# Mutations in a nanobody against a DUF4352 protein

The target was a DUF4352 domain-containing protein from Alphaproteobacteria: MLRASAIVLALLLPTTAFAEERTVTIKGGQVSTEVGLTVQVKSIKLGEDATTVRLLASFDSQATNFINMNDEQNAYLAWGDAPEQRLHMRMIGENKWMRVANGQTMEGDLVFPGAVPDDTEKLTLVFNPGQDGDDTNAPGVTVPLDIKP

The starting binder was a nanobody of 125 residues: QVQLQESGGGLVQAGGSLRLSCAASGRTDSIKKYGWYRQAPGKEREFVATIISDGDTNYADSVKGRFTISRDNAKNTVYLQMNSLKPEDTAVYYCAAWDFSRGGWIPRDAPPDYWGQGTQVTVSS

Modelled complex:
């Protein structure tokens, strides 16, 4: 009796224990700003607990020696225009402003805690929201991403 | 905490092929990038190839079209297929790995965090 009840309850739980992750290789996903920052999203891992973005950035400019991609630590990943439709980037331990020096190419995996809704086909990755792309300290970058399977 | 072990080196005639492998063990969950370097006698260690977790690859100009880096995630093993070998390819080949657990925004040319012990490749004329 007790063993049968425990077995039935355990069998009902296994489906909730599996978190399916899906990795999408991004075609395109490259944006260049007027100041000379080029950003390329390589892939997105769509998980239940976090969304992870594989990113490259390079900086080639006559205007300044470096820029910060995360100057106010306000980067986000969005599936719509409402603030509730955003995942905010987790703080980076090293180089937390995401500095890119002139002549450098930088790389990293950027973590956005939370899940994107299952039926999402498009995302936008935003750095330095509200700033112009020619800003010499914190250029604004908006990267449209197609994540349809 | 990560160990890299190369195998597959040896003696081969010019024009021949070898496949190197690198078995990774330990706490490999945060290793997002693997690579191969080589060091010929009297020379500095030089870049050969890298592969990152999304499958993107990069090669030194001297090996493009002849060498192919690949990864078998199930075996936690990285390969270097070396075709059309030349005497100039003679070197000790080292497996390398980069640990991304520090959550970093790092230069693409950052030095590896882990190295293997190396395997000798000798190409005779």
């Amino acid at each position: 009796m007790l063993r049968a009840s425990a077995i039935v309850l355990a069998l009902l739980l296994p489906t909730t224990a599996f978190a399916e992750e899906r990795t999408v290789t991004i075609k395109g996903g490259q944006v260049s700003t007027e100041v000379g920052l080029t950003v390329q999203v390589k892939s997105i891992k769509l998980g239940e607990d976090a969304t992870t973005v594989r990113l490259l950035a390079s900086f080639d400019s006559q205007a300044t020696n470096f820029i910060n991609m995360n100057d106010e630590q306000n980067a986000y990943l969005a599936w719509g225009d409402a603030p509730e439709q955003r995942l905010h980037m987790r703080m980076i331990g090293e180089n937390k402003w995401m500095r890119v020096a002139n002549g450098q190419t930088m790389e990293g995996d950027l973590v956005f805690p939370g899940a994107v809704p299952d039926d999402t086909e498009k995302l936008t990755l935003v750095f330095n929201p509200g700033q112009d792309g020619d800003d010499t300290n914190a250029p604004g970058v908006t990267v449209p991403l197609d994540i349809k399977p | 905490q990560v160990q890299l072990q190369e195998s597959g080196g040896g003696l081969v005639q010019a024009g021949g092929s070898l496949r190197l492998s690198c078995a990774a063990s330990g706490r490999t969950d945060s290793i997002k990038k693997y690579g191969w370097y080589r060091q010929a006698p009297g020379k500095e260690r030089e870049f050969v190839a890298t592969i990152i977790s999304d499958g993107d690859t990069n090669y030194a100009d001297s090996v493009k079209g002849r060498f192919t880096i690949s990864r078998d995630n199930a075996k936690n093993t990285v390969y270097l297929q070396m075709n059309s070998l030349k005497p100039e390819d003679t070197a000790v080949y080292y497996c390398a790995a980069w640990d991304f657990s520090r959550g970093g925004w790092i230069p693409r040319d950052a030095p590896p965090d882990y190295w293997g012990q190396g395997t000798q490749v000798t190409v005779s004329s």

Every structure and binding effect described here was inferred by computation, not observed. Residues are numbered sequentially along each chain, without an antibody numbering scheme.

The site lay along the target strand containing Thr105 to Gly108, together with neighbouring strands and loops. The binder's CDR3 paired with that strand through backbone hydrogen bonds and set Trp105 among the target's Leu55, Ala57, Met69, Met98, Val100 and Met106. Lys33 in CDR1 and Asp56 in CDR2 formed salt bridges with target Glu107 and Lys42, respectively. Each mutant was made from the working design, meaning the best binder up to that point.

1. The first mutant had serine in place of Gly104 and valine in place of Arg108, both in CDR3. The glycine had only grazed the target, while the arginine had lain against target Thr105 and Glu107, pairing its backbone with Thr105. This mutant was predicted to bind more tightly and became the working design. Valine kept the arginine's contacts, serine hydrogen-bonded to the backbone of target Asp109, and binder Trp105 gained a backbone bond to target Asn95. Longer strand pairing may have helped, but either mutation could have been responsible.

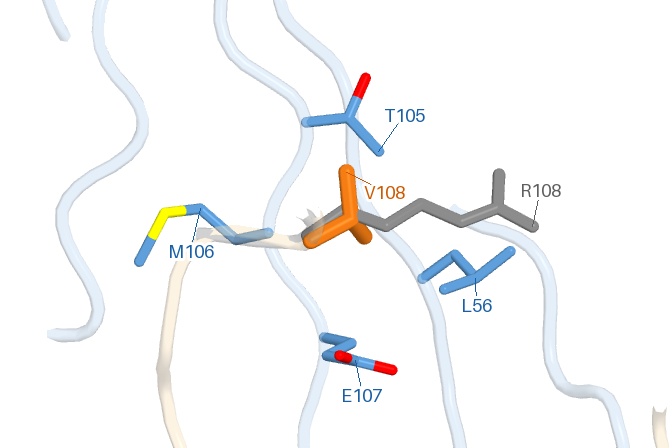
Valine (orange) in place of Arg108 (gray), with target Leu56, Thr105, Met106 and Glu107 in blue. Each close-up shows one of several predicted models, with close polar atoms joined by dashes; a bond that most other predictions lack is treated as absent in the text.

2. CDR2 received asparagine in place of Asp54 and glutamate in place of Asp56. Both aspartates had formed salt bridges with target Arg54; the former also hydrogen-bonded to target Ser43, and the latter bridged to Lys42. The mutant was predicted to bind more weakly and was set aside. Only faint contacts remained at either position, suggesting that this basic patch needed negative charge held at the right distance.

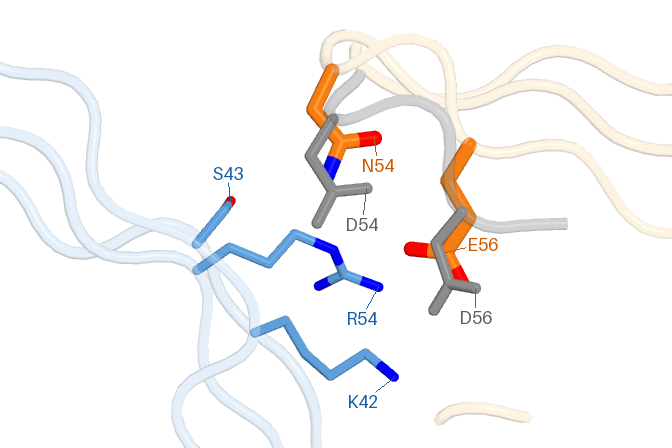
Asparagine in place of Asp54 and glutamate in place of Asp56, with target Lys42, Ser43 and Arg54.

3. Next came glutamate in place of both Asp54 and Val108. The aspartate had engaged target Ser43 and Arg54, and the valine target Thr105 and Glu107. The prediction was for weaker binding, so neither mutation was kept. The binder could not be placed reliably on the target, which left no contacts to explain the result.

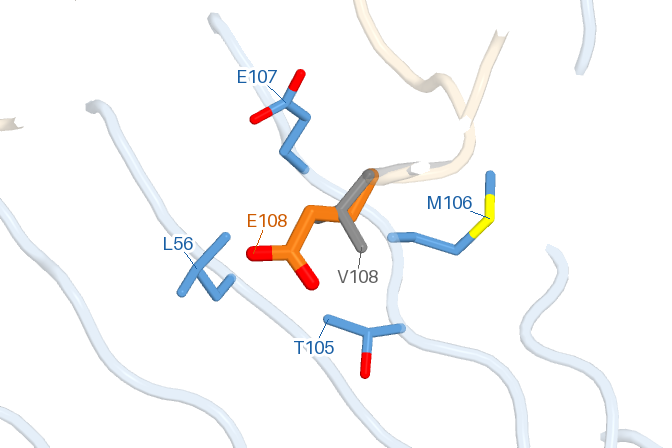
Glutamate in place of Val108, near target Leu56, Thr105, Met106 and Glu107.

4. This mutant carried glycine in place of Phe100 and tyrosine in place of Val108. The phenylalanine had brushed target Glu107 and Asp109, and the valine had rested on Thr105 and Glu107. Predicted to bind more weakly, the mutant was dropped. Tyrosine additionally reached target Leu56, but glycine made no lasting contact, and binder Ser104 lost its backbone pairing with target Asp109. Either a more flexible loop or a bulky ring could have shifted CDR3.

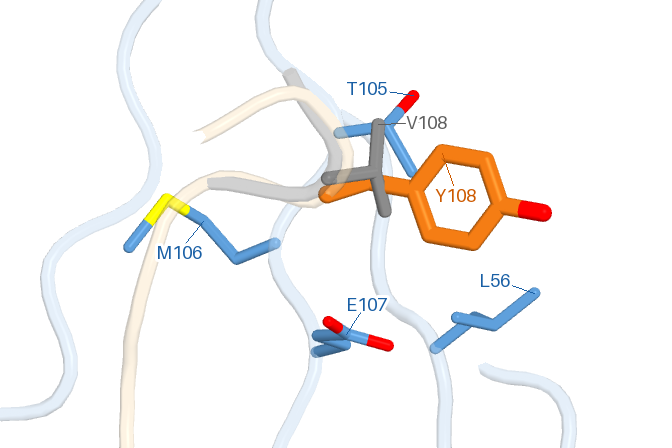
Tyrosine in place of Val108, beside target Leu56, Thr105, Met106 and Glu107.

5. Tyrosine in place of Ser53, in CDR2, was combined with arginine in place of Ile106, in CDR3. The serine had lacked a stable partner, while the isoleucine had touched target Glu107 and paired with its backbone. The combination was predicted to bind more tightly, and both mutations were carried forward. Tyrosine lay against target Arg54 and Asp109, hydrogen-bonding to the latter, and arginine kept the backbone bond. Binder Lys32 gained a salt bridge with target Asp109, and binder Asp56 settled against target Arg54. The ring's contacts and extra positive charge near an acidic strand were both plausible contributors.

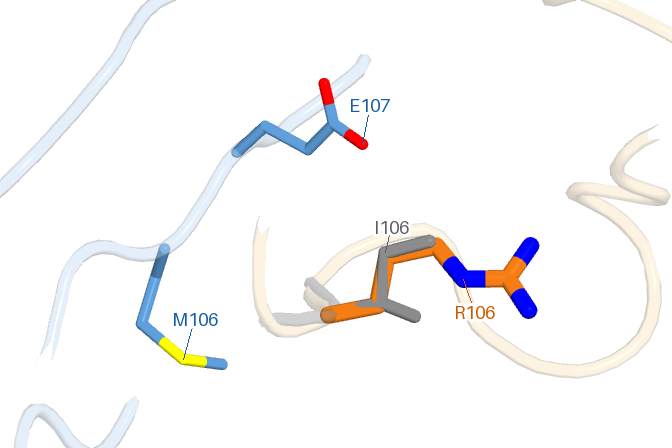
Arginine in place of Ile106, with target Met106 and Glu107.

6. Alanine went in place of Ile52, a CDR2 residue that had leaned on target Arg54. This single mutant was predicted to bind more tightly and took over as the working design. Alanine still touched Arg54, while binder Lys32 and Phe100 settled against target Asp109 and Glu107, respectively. Removing a side chain that branched close to the backbone may have let its neighbours fit better.

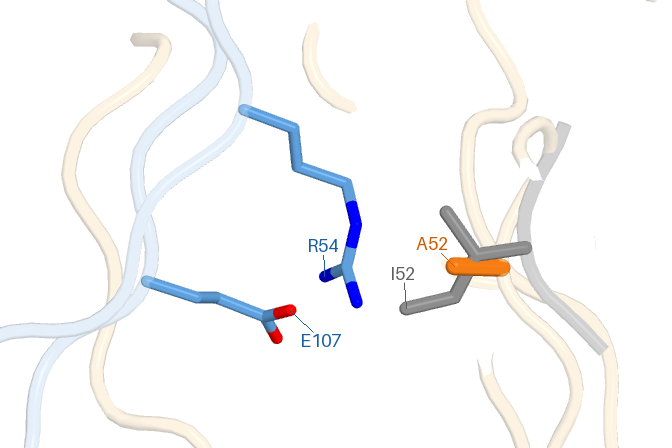
Alanine in place of Ile52, with target Arg54 and Glu107.

7. Alanine was then tried in place of Arg106, whose backbone had paired with target Glu107. Binding was predicted to be weaker, and arginine stayed. The backbone bond survived, but target Asp109 lost its close contact with binder Lys32 and its hydrogen bond with binder Tyr53. Lys32 also moved away from the like charge of target Lys45. Arginine may have acted indirectly, perhaps through general attraction to the acidic strand.

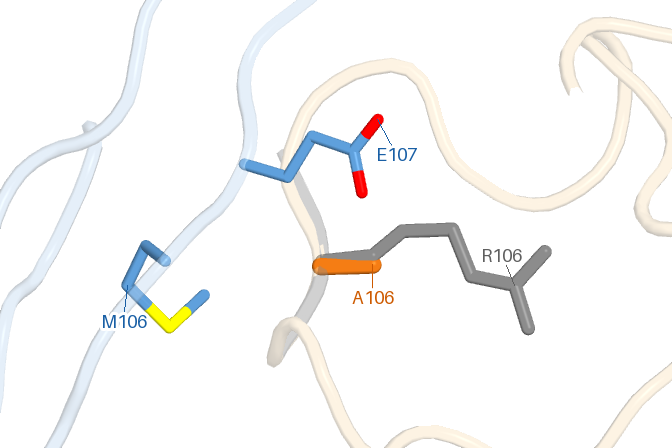
Alanine in place of Arg106, beside target Met106 and Glu107.

8. Histidine in place of Lys33 came with methionine in place of Pro107. The lysine had formed a salt bridge with target Glu107, and the proline had sat against target Met106. This mutant was predicted to bind far more weakly and was discarded. Histidine offered Glu107 a hydrogen bond instead, and methionine touched target Gln104 as well as Met106. Binder Lys32 and Phe100 lost packing, and binder Arg102 lost its backbone bond to target Glu94. Losing the charge, proline's rigidity or both probably mattered.

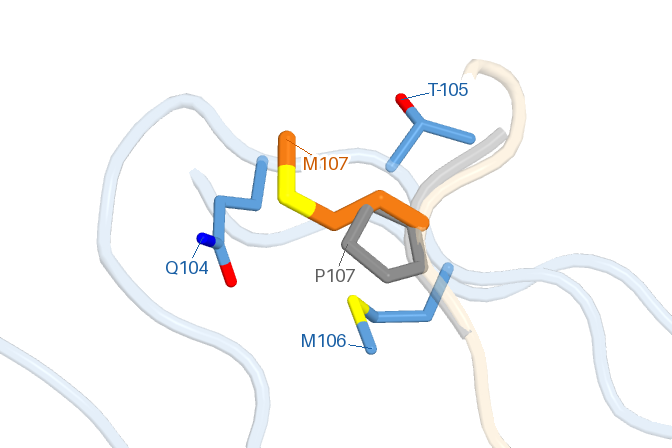
Methionine in place of Pro107, with target Gln104, Thr105 and Met106.

9. Glycine returned in place of Ser104, which had rested on target Asp109 and hydrogen-bonded to its backbone. The mutant was predicted to bind about as tightly as before, and the working design kept serine. Glycine preserved the bond between the backbones, so the serine side chain seemed dispensable. That hinted that valine had mattered in the first mutant, although the surrounding sequence had since changed.

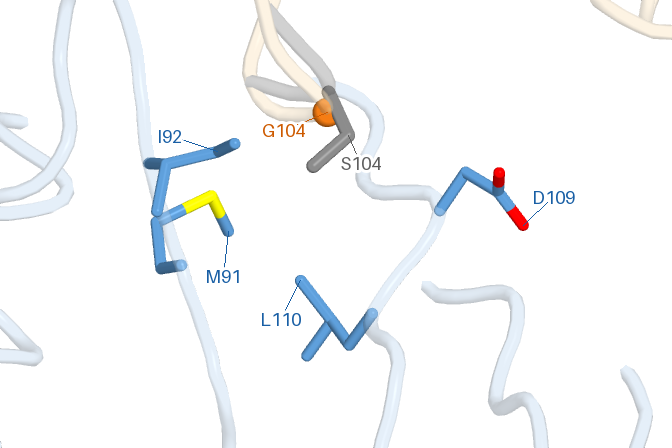
Glycine in place of Ser104, near target Met91, Ile92, Asp109 and Leu110.

10. Tyrosine in place of Ser104 altered the same contact with target Asp109. This time the binder was predicted to bind more weakly, and serine remained. Tyrosine held the backbone pairing and reached target Met91, Ile92 and Leu110. Those added contacts did not explain the loss, though fitting a large ring there may have carried a cost.

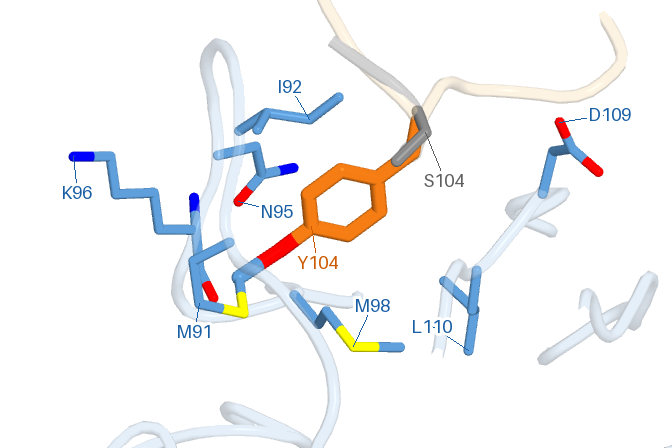
Tyrosine in place of Ser104, with target residues including Met91, Ile92, Asp109 and Leu110.

11. Serine was put in place of Val108, which by then touched target Thr105, Met106 and Glu107. Weaker binding was predicted, so valine was retained. Serine kept the backbone pairing and made another hydrogen bond to Thr105, but no longer lay against Met106 or Glu107. Valine's compact nonpolar surface was apparently worth more than the added polar bond.

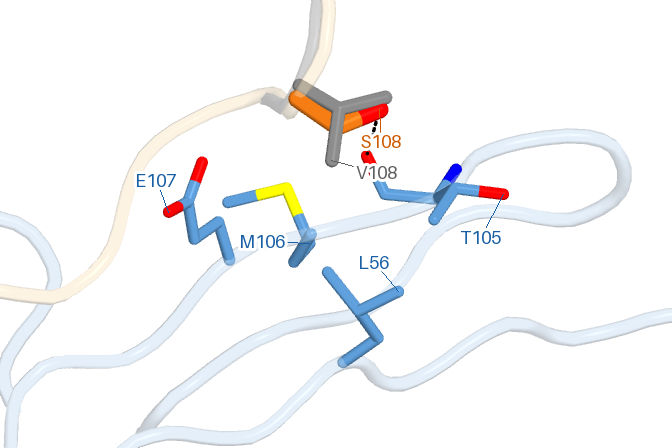
Serine in place of Val108, with target Leu56, Thr105, Met106 and Glu107.

12. Leucine in place of Arg106 revisited the backbone partner of target Glu107. The mutant was predicted to bind more weakly and was not kept. That backbone bond again persisted, but binder Lys32 and Ser104 lost packing against target Asp109, and binder Arg102 lost its backbone bond to target Glu94. Since neither alanine nor leucine could stand in for arginine, its charge or long reach was the likelier asset.

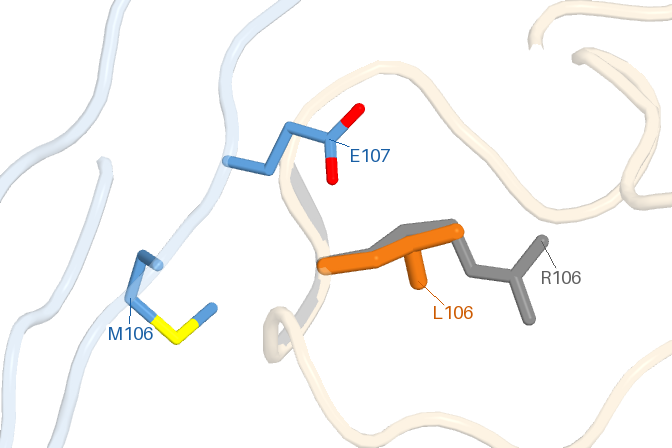
Leucine in place of Arg106, near target Met106 and Glu107.

13. Arginine in place of Trp105 was paired with histidine in place of Arg106. The tryptophan had filled the target's methionine-rich pocket and hydrogen-bonded to its Asn95 and Arg99, while Arg106 had paired with target Glu107. The result was predicted to bind far more weakly, and the working design stood. The binder adopted a different pose in which neither new residue held a steady contact. A charged side chain would be expected to suit that nonpolar pocket poorly, although the histidine's share could not be separated.

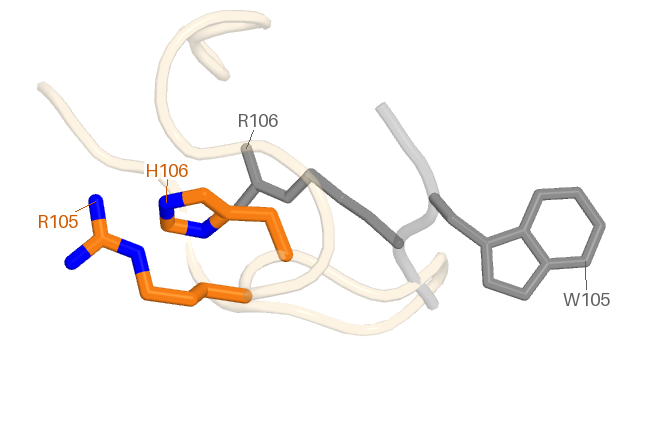
Arginine in place of Trp105 and histidine in place of Arg106, with the old binder laid onto the new pose and no target residue near enough to draw.

14. Alanine went in place of Tyr53, and leucine in place of Phe100. The tyrosine had touched target Arg54 and hydrogen-bonded to Asp109; the phenylalanine had covered target Glu107 and Asp109. Predicted binding was much weaker, and both rings were retained. Alanine lost steady contact, and leucine touched only Asp109. Binder Lys32 switched its salt bridge from target Asp109 to Glu107, and binder Arg102 lost its backbone bond. One or both rings may have helped position the surrounding polar contacts.

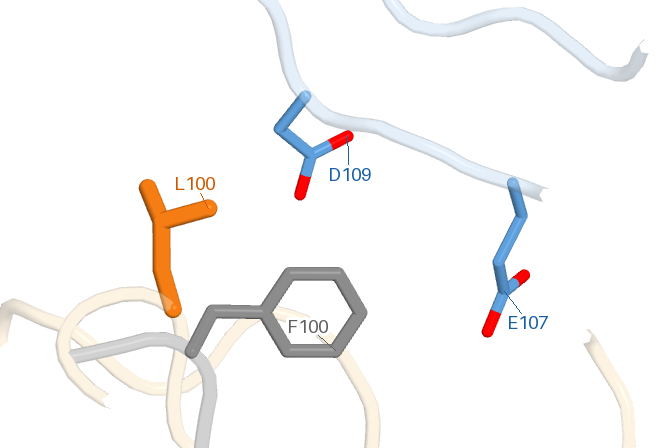
Leucine in place of Phe100, with target Glu107 and Asp109.

15. Tyrosine in place of Lys33 accompanied glycine in place of Ser104. The lysine had bridged to target Glu107, and the serine had bonded to target Asp109. This mutant was predicted to bind far more weakly and was set aside. Tyrosine hydrogen-bonded to target Arg54 and Glu107, but glycine merely skimmed the surface, binder Ala52 and Asp54 lost packing against target Arg54, and binder Arg102 lost its backbone bond. Because glycine alone had changed little, losing the lysine's salt bridge was the likelier cause, perhaps compounded by a looser loop.

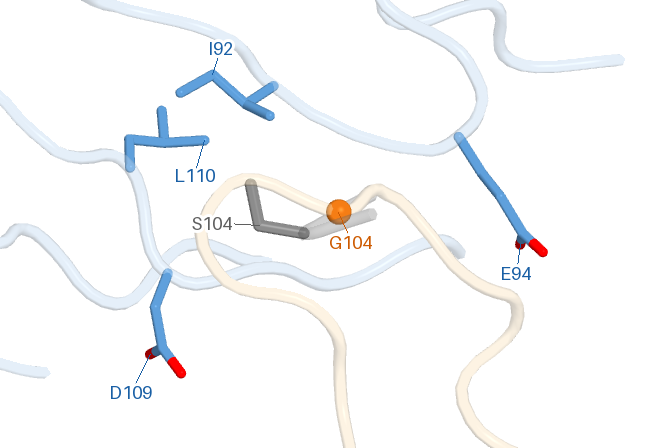
Glycine in place of Ser104, with target Ile92, Glu94, Asp109 and Leu110.

16. Tyrosine was tried in place of Ala52, which had touched target Arg54. Predicted binding was essentially unchanged, and alanine stayed. The ring kept that contact and added packing and a hydrogen bond with target Glu107. The position evidently had room, suggesting that isoleucine's drawback had been shape more than size.

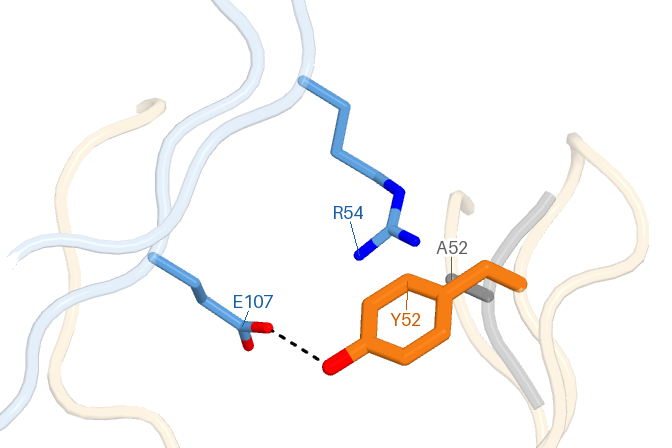
Tyrosine in place of Ala52, beside target Arg54 and Glu107.

17. Tryptophan in place of Asp54 came with leucine in place of Pro107. The aspartate had bonded to target Ser43 and Arg54, and the proline had rested on target Met106. The mutant was predicted to bind far more weakly, and neither mutation was kept. Tryptophan lay against Arg54 without the polar bonds, leucine touched target Gln104 and Met106, and binder Lys32 lost its salt bridge to target Asp109. Lost charge pairing and a less rigid CDR3 were both possible causes.

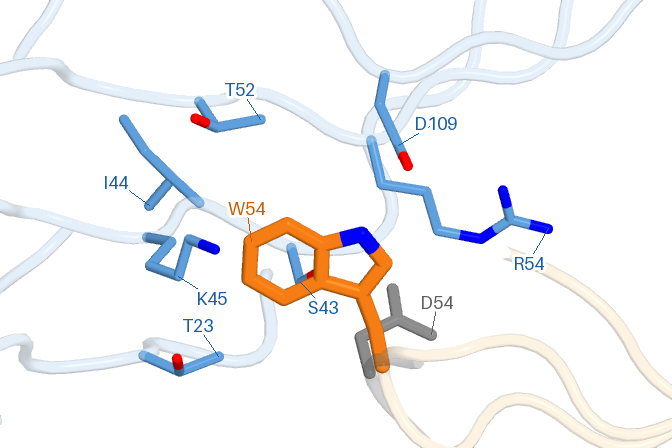
Tryptophan in place of Asp54, with target residues including Ser43, Lys45, Arg54 and Asp109.

The best design overall was mutant 6, which differed from the start by carrying Ala52, Tyr53, Ser104, Arg106 and Val108. Its interface was modelled with confidence, and it was predicted to bind far more tightly than the starting nanobody.

Its sequence was: QVQLQESGGGLVQAGGSLRLSCAASGRTDSIKKYGWYRQAPGKEREFVATIAYDGDTNYADSVKGRFTISRDNAKNTVYLQMNSLKPEDTAVYYCAAWDFSRGSWRPVDAPPDYWGQGTQVTVSS

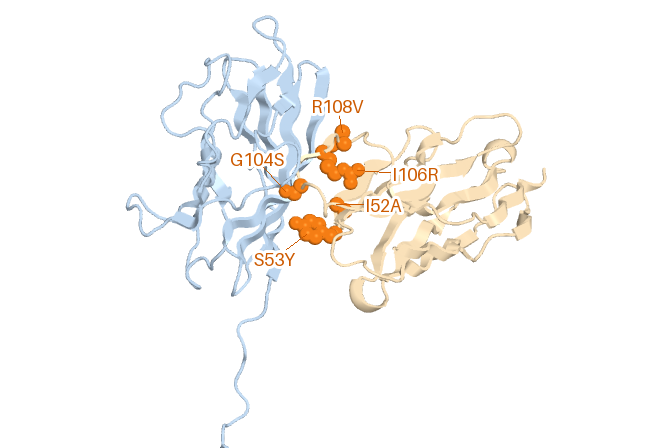
The whole final complex, with the target pale blue, the binder pale orange and the side chains that differ from the start as orange spheres.

The predictions favored a binder whose CDR3 backbone paired with target Thr105, Glu107 and Asp109, with tryptophan at binder position 105 filling the nonpolar pocket. Around it they favored a small residue at 104, arginine at 106 and a compact nonpolar valine at 108. Binder position 52 accepted alanine or tyrosine more readily than isoleucine.

They also favored complementary charges: binder Lys32 and Lys33 facing target Asp109 and Glu107, and binder Asp54 and Asp56 facing the basic patch of target Arg54 and Lys42. The rings of binder Tyr53, Phe100 and Pro107 appeared worth keeping too. Support for these charges and rings came from modelled contacts and paired mutations, so their individual shares remained uncertain.

The predictions argued against charge in the tryptophan pocket, bulk at binder position 104, alanine or leucine at 106, serine at 108, and giving up salt bridges. Several mutants touched additional target residues and were still predicted to bind more weakly, so a new contact had to be weighed against whatever it disturbed.